# Editing a helical minibinder against a Nocardia PemK/MazF toxin

The surface covered on this Nocardia type II toxin, a member of the PemK/MazF family, combines hydrophobic strand residues with neighbouring loops, a pair of serines and an arginine. An 86-residue minibinder lays its second and third helices across it.

Target sequence: MRQGELWMAASSLFGQERRVVLLDADAVVQQNPLLVVALVHPGDEVPAAHRLLSVPIPGTPHVIALYDITIYRRTSLVTYEGVIGGETLEQVKVGMRARFDL

Starting binder: SLKKKIERANKKQLKILKQQAKELRKQAKALKVTEKNKGKIKQLYDMLDEAEEILDIMEAINGSTLTLYNMSNILGRIAAFIKEIQ

Modelled complex:
Amino acid sequence: MRQGELWMAASSLFGQERRVVLLDADAVVQQNPLLVVALVHPGDEVPAAHRLLSVPIPGTPHVIALYDITIYRRTSLVTYEGVIGGETLEQVKVGMRARFDL
Amino acid sequence: SLKKKIERANKKQLKILKQQAKELRKQAKALKVTEKNKGKIKQLYDMLDEAEEILDIMEAINGSTLTLYNMSNILGRIAAFIKEIQ
Repeated sequence: MRQGELWMAASSLFGQERRVVLLDADAVVQQNPLLVVALVHPGDEVPAAHRLLSVPIPGTPHVIALYDITIYRRTSLVTYEGVIGGETLEQVKVGMRARFDL
Repeated sequence: SLKKKIERANKKQLKILKQQAKELRKQAKALKVTEKNKGKIKQLYDMLDEAEEILDIMEAINGSTLTLYNMSNILGRIAAFIKEIQ
């Protein structure tokens, strides 16, 4: 596992499987039993107030929701769905810096 | 050091969150089980079990401020779910 991977995650806390992007650095993702993730939502479901914290995934109708960050256990990641491109990952990093004033 | 002050505050917050989880489990045990709600009550206990497991992991790895904030939100979801059953 590495930063920017896409997964379907399953947890009793949320009732249904949800698509997520791994946000933690590679060293953290590879070792930590708890992972910080952003939810992936359909782009047409993004509230107007949160558009600046939405990163489109090219070639899909989906966005990475930096306004919707949560935690999952490593063991809650069920299905690997690929990895976001390098430009998309850079936009995620820019959004995280902006959200947390880094 | 600032790092040590943050770690001390995070350990205090973790203790508060663990006590909140215990209180939520007490509320769950006080719910009257019926044929109509027994599926939701099972789901509630599954949620509590997972939340308590995450809290134990956070204690073992000294969970970060961001993970503690997210855990607070998770406990809020459980509290809302209890209210829906009531």

All structures and binding changes here are computed predictions, unconfirmed by measurement. Each mutant is made from, and compared with, the best design so far. Residues belong to the binder unless assigned to the target.

## I54→M and M58→I

On helix 2, I54 rests against the target's L34 and R73, and M58 against its L34. The modelled interface improves, and both edits are kept. I58 retains its contact, while M54 and the unedited M71 also reach the target's I71. Methionine's reach may help, but the edits are not separated.

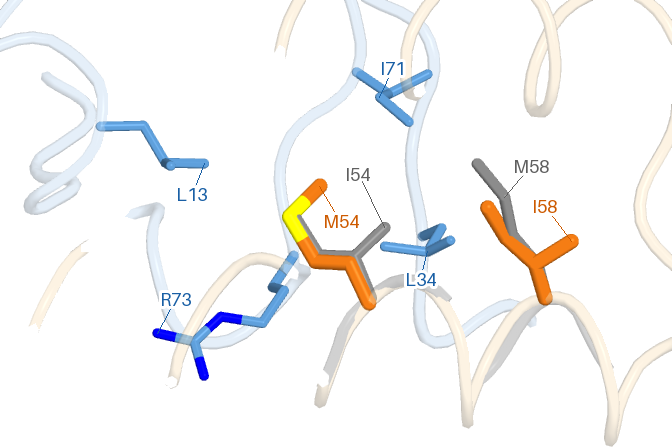
I54→M and M58→I near target L13, L34, I71 and R73, with old side chains gray, new ones orange and target residues blue. Throughout, dashed lines are the polar contacts of just the one model drawn; a bond that most other predictions lack is treated as absent in the text.

## I57→D

I57, on helix 2, lies against the target's P33 and L34. The mutant ranks about the same and is not kept. Aspartate touches the same residues, although E50 loses its salt bridge to the target's R73. The contacts do not explain this tolerance.

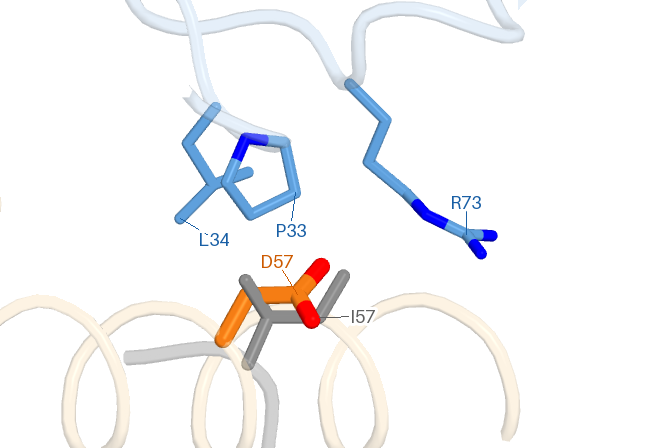
I57→D beside target P33, L34 and R73.

## D46→N, E53→Q and R77→W

On helix 2, D46 makes a backbone hydrogen bond with the target's S12, and E53 a salt bridge with its R73. R77, on helix 3, leans on the target's F14.

This combination ranks worse. W77 still meets F14, but N46 only grazes S12, Q53 trades the salt bridge for a hydrogen bond, and E50 loses hydrogen bonds to the target's serines. Weaker polar pairing is a plausible cause.

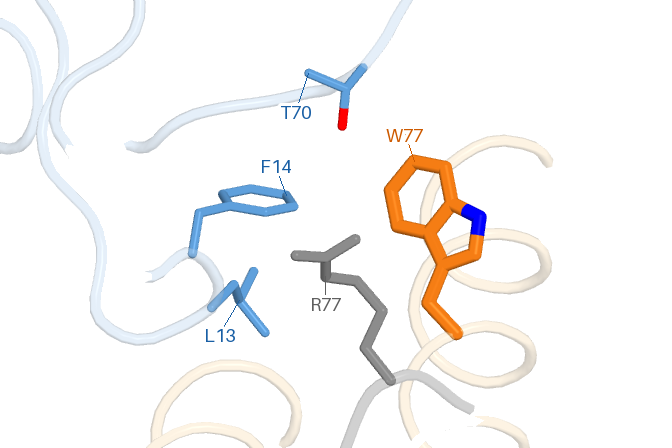
R77→W with target L13, F14 and T70.

## D46→E, E50→Q and I78→V

D46 bonds to the target's S12. E50, on helix 2, hydrogen-bonds to the target's S11 and S12 and pairs with its R73. I78, on helix 3, contacts the target's L13.

The mutant scores below the best design so far. Q50 keeps hydrogen bonds to both serines but cannot form the salt bridge, and E46 and V78 hardly reach their partners. The missing charge is one suspect among several.

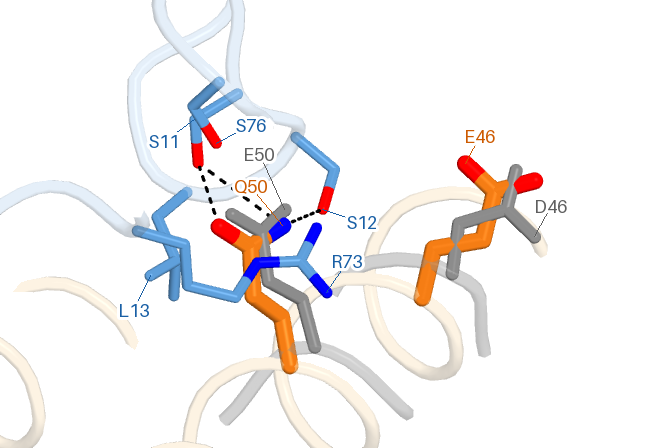
E50→Q and D46→E near target S11, S12, L13 and R73.

## R77→Q

R77 sits against the target's F14. Replacing it is predicted to weaken binding. Glutamine only brushes the ring, and D46 and E50 each lose a hydrogen bond to the target's S12. Arginine's long, flat-ended side chain probably covers the phenylalanine better.

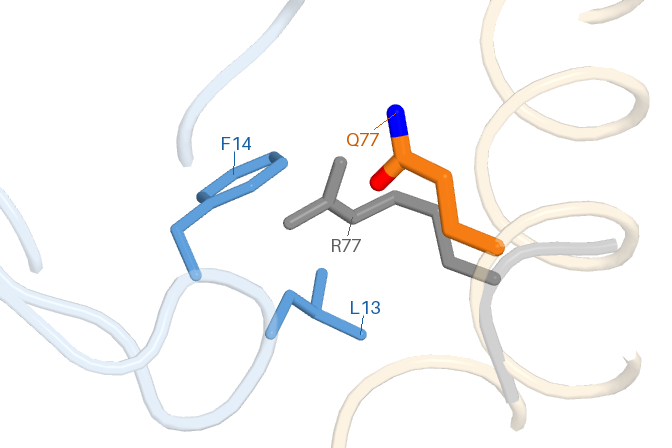
R77→Q beside target L13 and F14.

## N70→L

N70, on helix 3, touches the target's T70 and I71. The modelled interface improves greatly, and the edit is carried forward. Leucine keeps those contacts and adds the target's V36 and I69. It likely fills a greasy patch where a polar amide would shed water for little return.

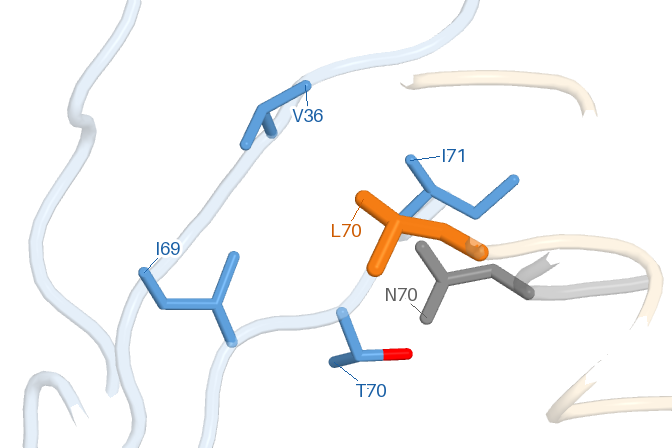
N70→L against target V36, I69, T70 and I71.

## E50→D and R77→Q

E50 links the target's S11, S12 and R73, while R77 covers its F14. This pair ranks far worse. D50 keeps the salt bridge but loses the serines, and Q77 has no lasting contact. Charge alone may be insufficient at position 50, though R77→Q was already unfavorable on its own.

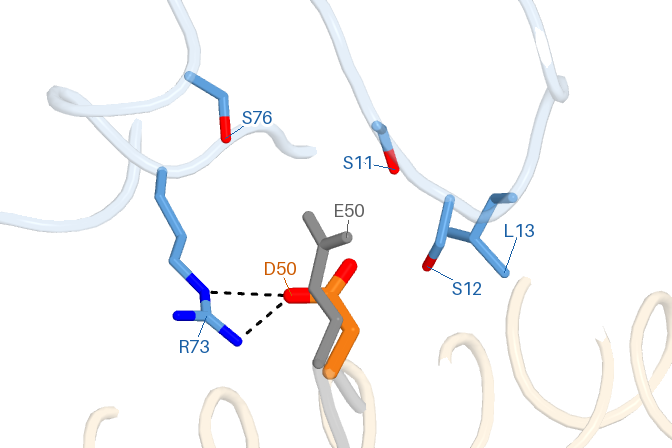
E50→D near target S11, S12, L13 and R73.

## Q13→D

Q13, on helix 1, makes no stable contact with the target. The ranking is essentially unchanged, and the edit is dropped. Aspartate makes none either, as expected away from the interface.

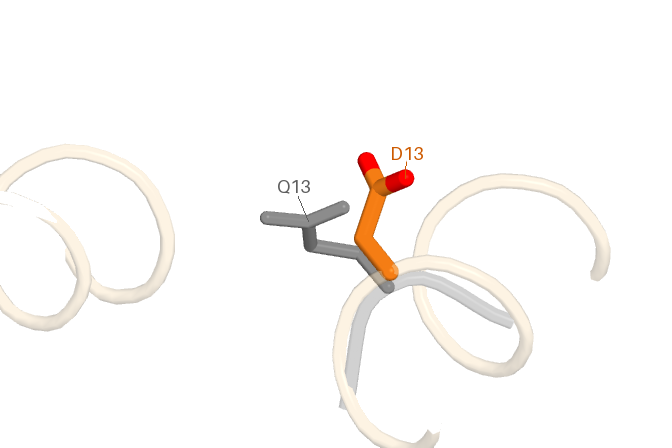
Q13→D, with no target residue close enough to draw.

## L70→K

L70 nestles against the target's V36, I69, T70 and I71. The lysine mutant ranks lower. It hydrogen-bonds to the backbone of the target's I69 but gives up packing against that residue and V36. The bond apparently cannot compensate for placing a charge on a hydrophobic patch.

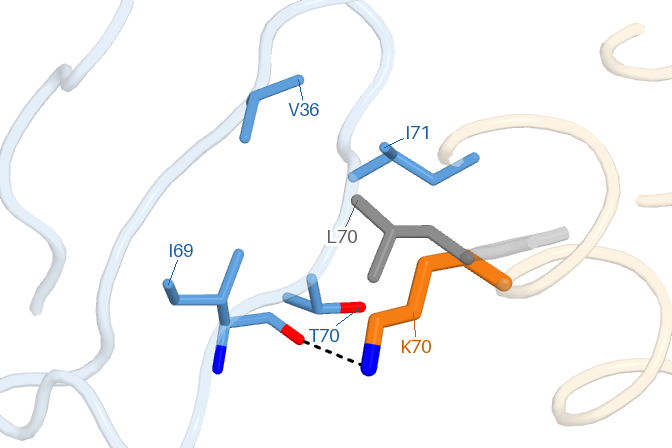
L70→K against target V36, I69, T70 and I71.

## L70→F and R77→K

L70 occupies that same patch, and R77 rests on the target's F14. The modelled interface deteriorates. F70 reaches the same residues as leucine, but K77 scarcely meets F14, and M71 loses the target's I71. Either the bulkier ring or the missing arginine could be responsible.

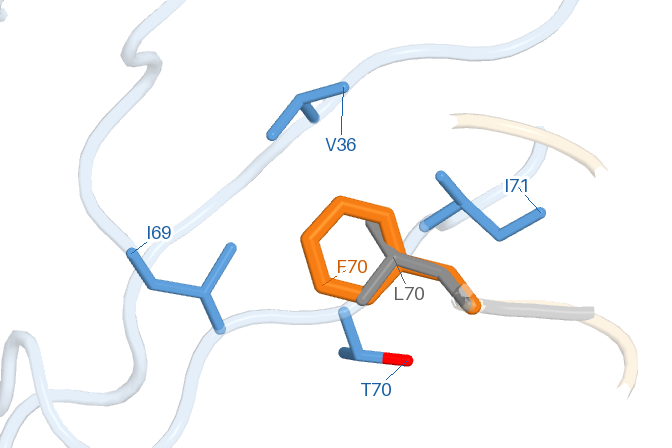
L70→F against target V36, I69, T70 and I71.

## E50→K

E50 bonds to the target's serines and R73, and touches its L13. Reversing the charge is predicted to weaken binding sharply. Lysine retains only the L13 contact and brings a positive charge close to R73. Repulsion and lost hydrogen bonds probably both contribute.

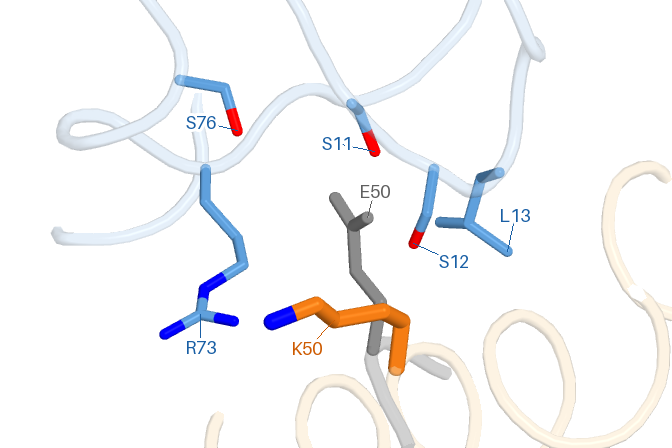
E50→K near target S11, S12, L13 and R73.

## M47→H, I57→L and L70→H

M47, on helix 2, contacts the target's S12 and L13; I57 its P33 and L34; and L70 the patch around its V36. The mutant scores far below the best design so far. Its placement is too uncertain to read contacts from. Polar histidines may suit these hydrophobic sites poorly, but no single edit can be blamed.

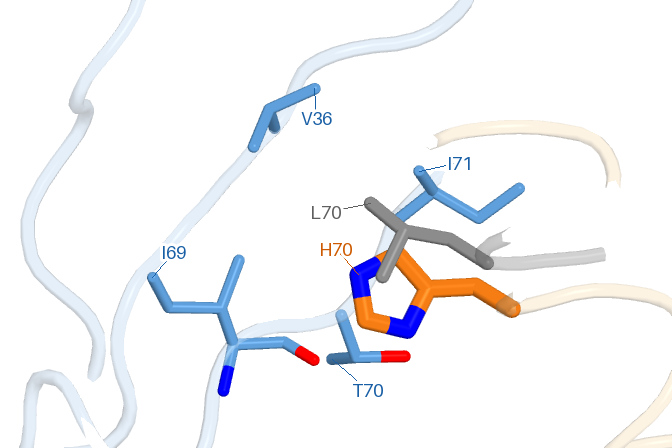
L70→H near target V36, I69, T70 and I71.

## E50→Y, E53→M and I74→F

E50 and E53 both form salt bridges with the target's R73, while I74, on helix 3, touches its L13 and I71. The result ranks far lower, with no reliable binding arrangement predicted. Removing both acidic partners of the arginine is a likely cost, and the new rings may crowd the interface.

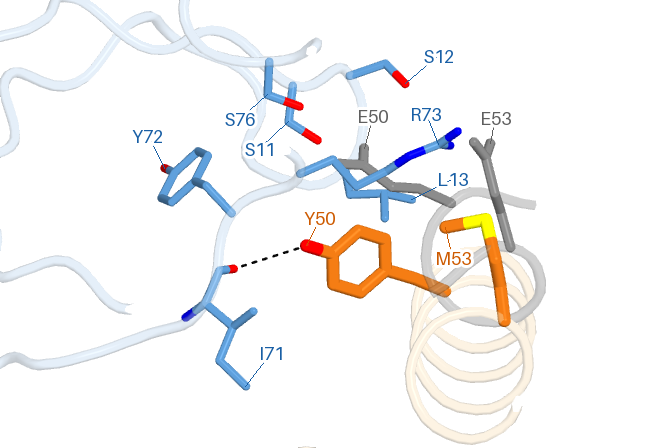
E50→Y and E53→M near target S11, S12, L13 and R73.

## E50→A, M54→F and L66→F

E50 ties together the target's serines and R73, and M54 contacts its L34, I71 and R73. L66, on helix 3, just skims the target's V36.

The modelled interface deteriorates badly. F54 adds the target's L13, F66 reaches its V36 and F100, and R77 pairs with its D68. Alanine, however, keeps only L13, suggesting that these gains cannot replace the glutamate's polar bonds.

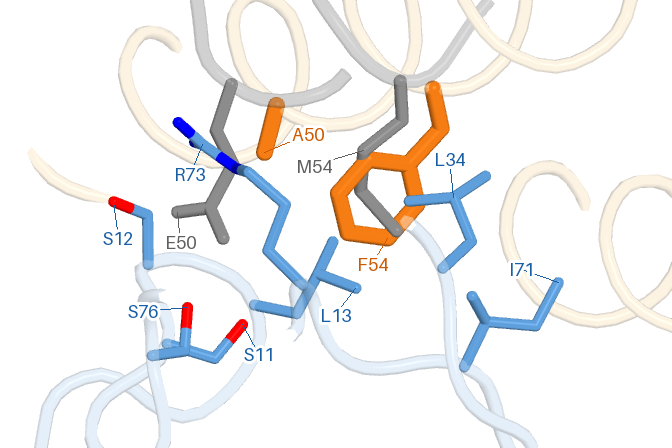
M54→F and E50→A near target S11, S12, L13, L34, I71 and R73.

## L2→R, T67→I and I78→V

L2, on helix 1, has no persistent target contact. On helix 3, T67 grazes the target's L34 and I71, and I78 meets its L13.

The mutant ranks higher, and all three edits are kept. I67 settles against the target's I71, V78 largely withdraws from its L13, and I74 shifts from its I71 to its F14. R2 stays clear of the target. Better hydrophobic packing at position 67 is plausible, though that edit is not tested alone.

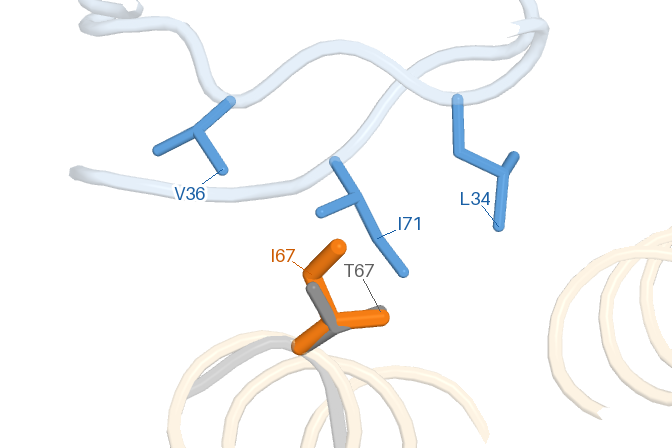
T67→I beside target L34, V36 and I71.

## Q43→V

Q43, on helix 2, hydrogen-bonds to the backbone of the target's S12. The mutant ranks about level, so glutamine stays. Valine loses the contact, which suggests that this bond contributes little.

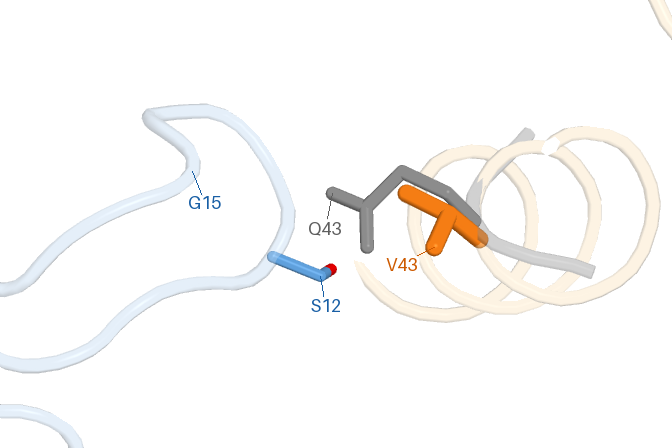
Q43→V near target S12 and G15.

## What the predictions favor on this target

The best design overall carries L2→R, I54→M, M58→I, T67→I, N70→L and I78→V. It ranks far better than the start, with a confidently predicted interface.

Final binder: SRKKKIERANKKQLKILKQQAKELRKQAKALKVTEKNKGKIKQLYDMLDEAEEMLDIIEAINGSTLILYLMSNILGRVAAFIKEIQ

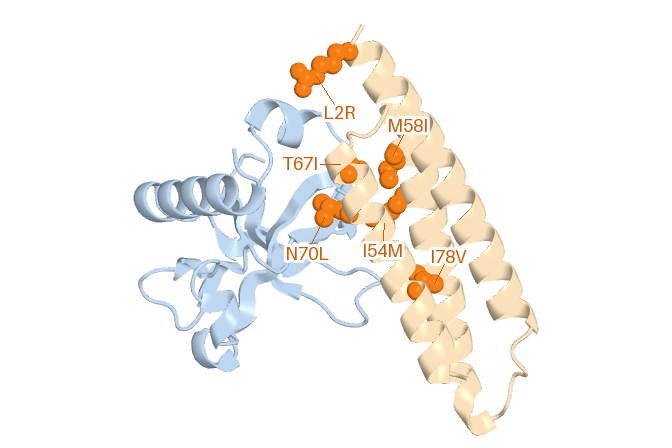
The final complex, with the target pale blue, the binder pale orange and side chains changed from the start as orange spheres.

The predictions favor leucine at binder position 70, against the target's V36, I69, T70 and I71. Around it, hydrophobic M54, I58, I67 and M71 cover the target's L34 and I71, while M47 and I74 meet its L13.

Position 50 favors glutamate, which has both the charge to pair with the target's R73 and the reach to bond with its S11 and S12. Every mutant replacing it ranks lower. E53 offers the arginine another acidic partner, and position 77 prefers arginine against the target's F14. Positions 13, 43 and 57 tolerate the replacements tried.

The models argue against a positive charge at 50, polar or charged side chains at 70, and shortening R77. Aromatic replacements appear only in combinations that rank worse, so extra bulk finds no support here.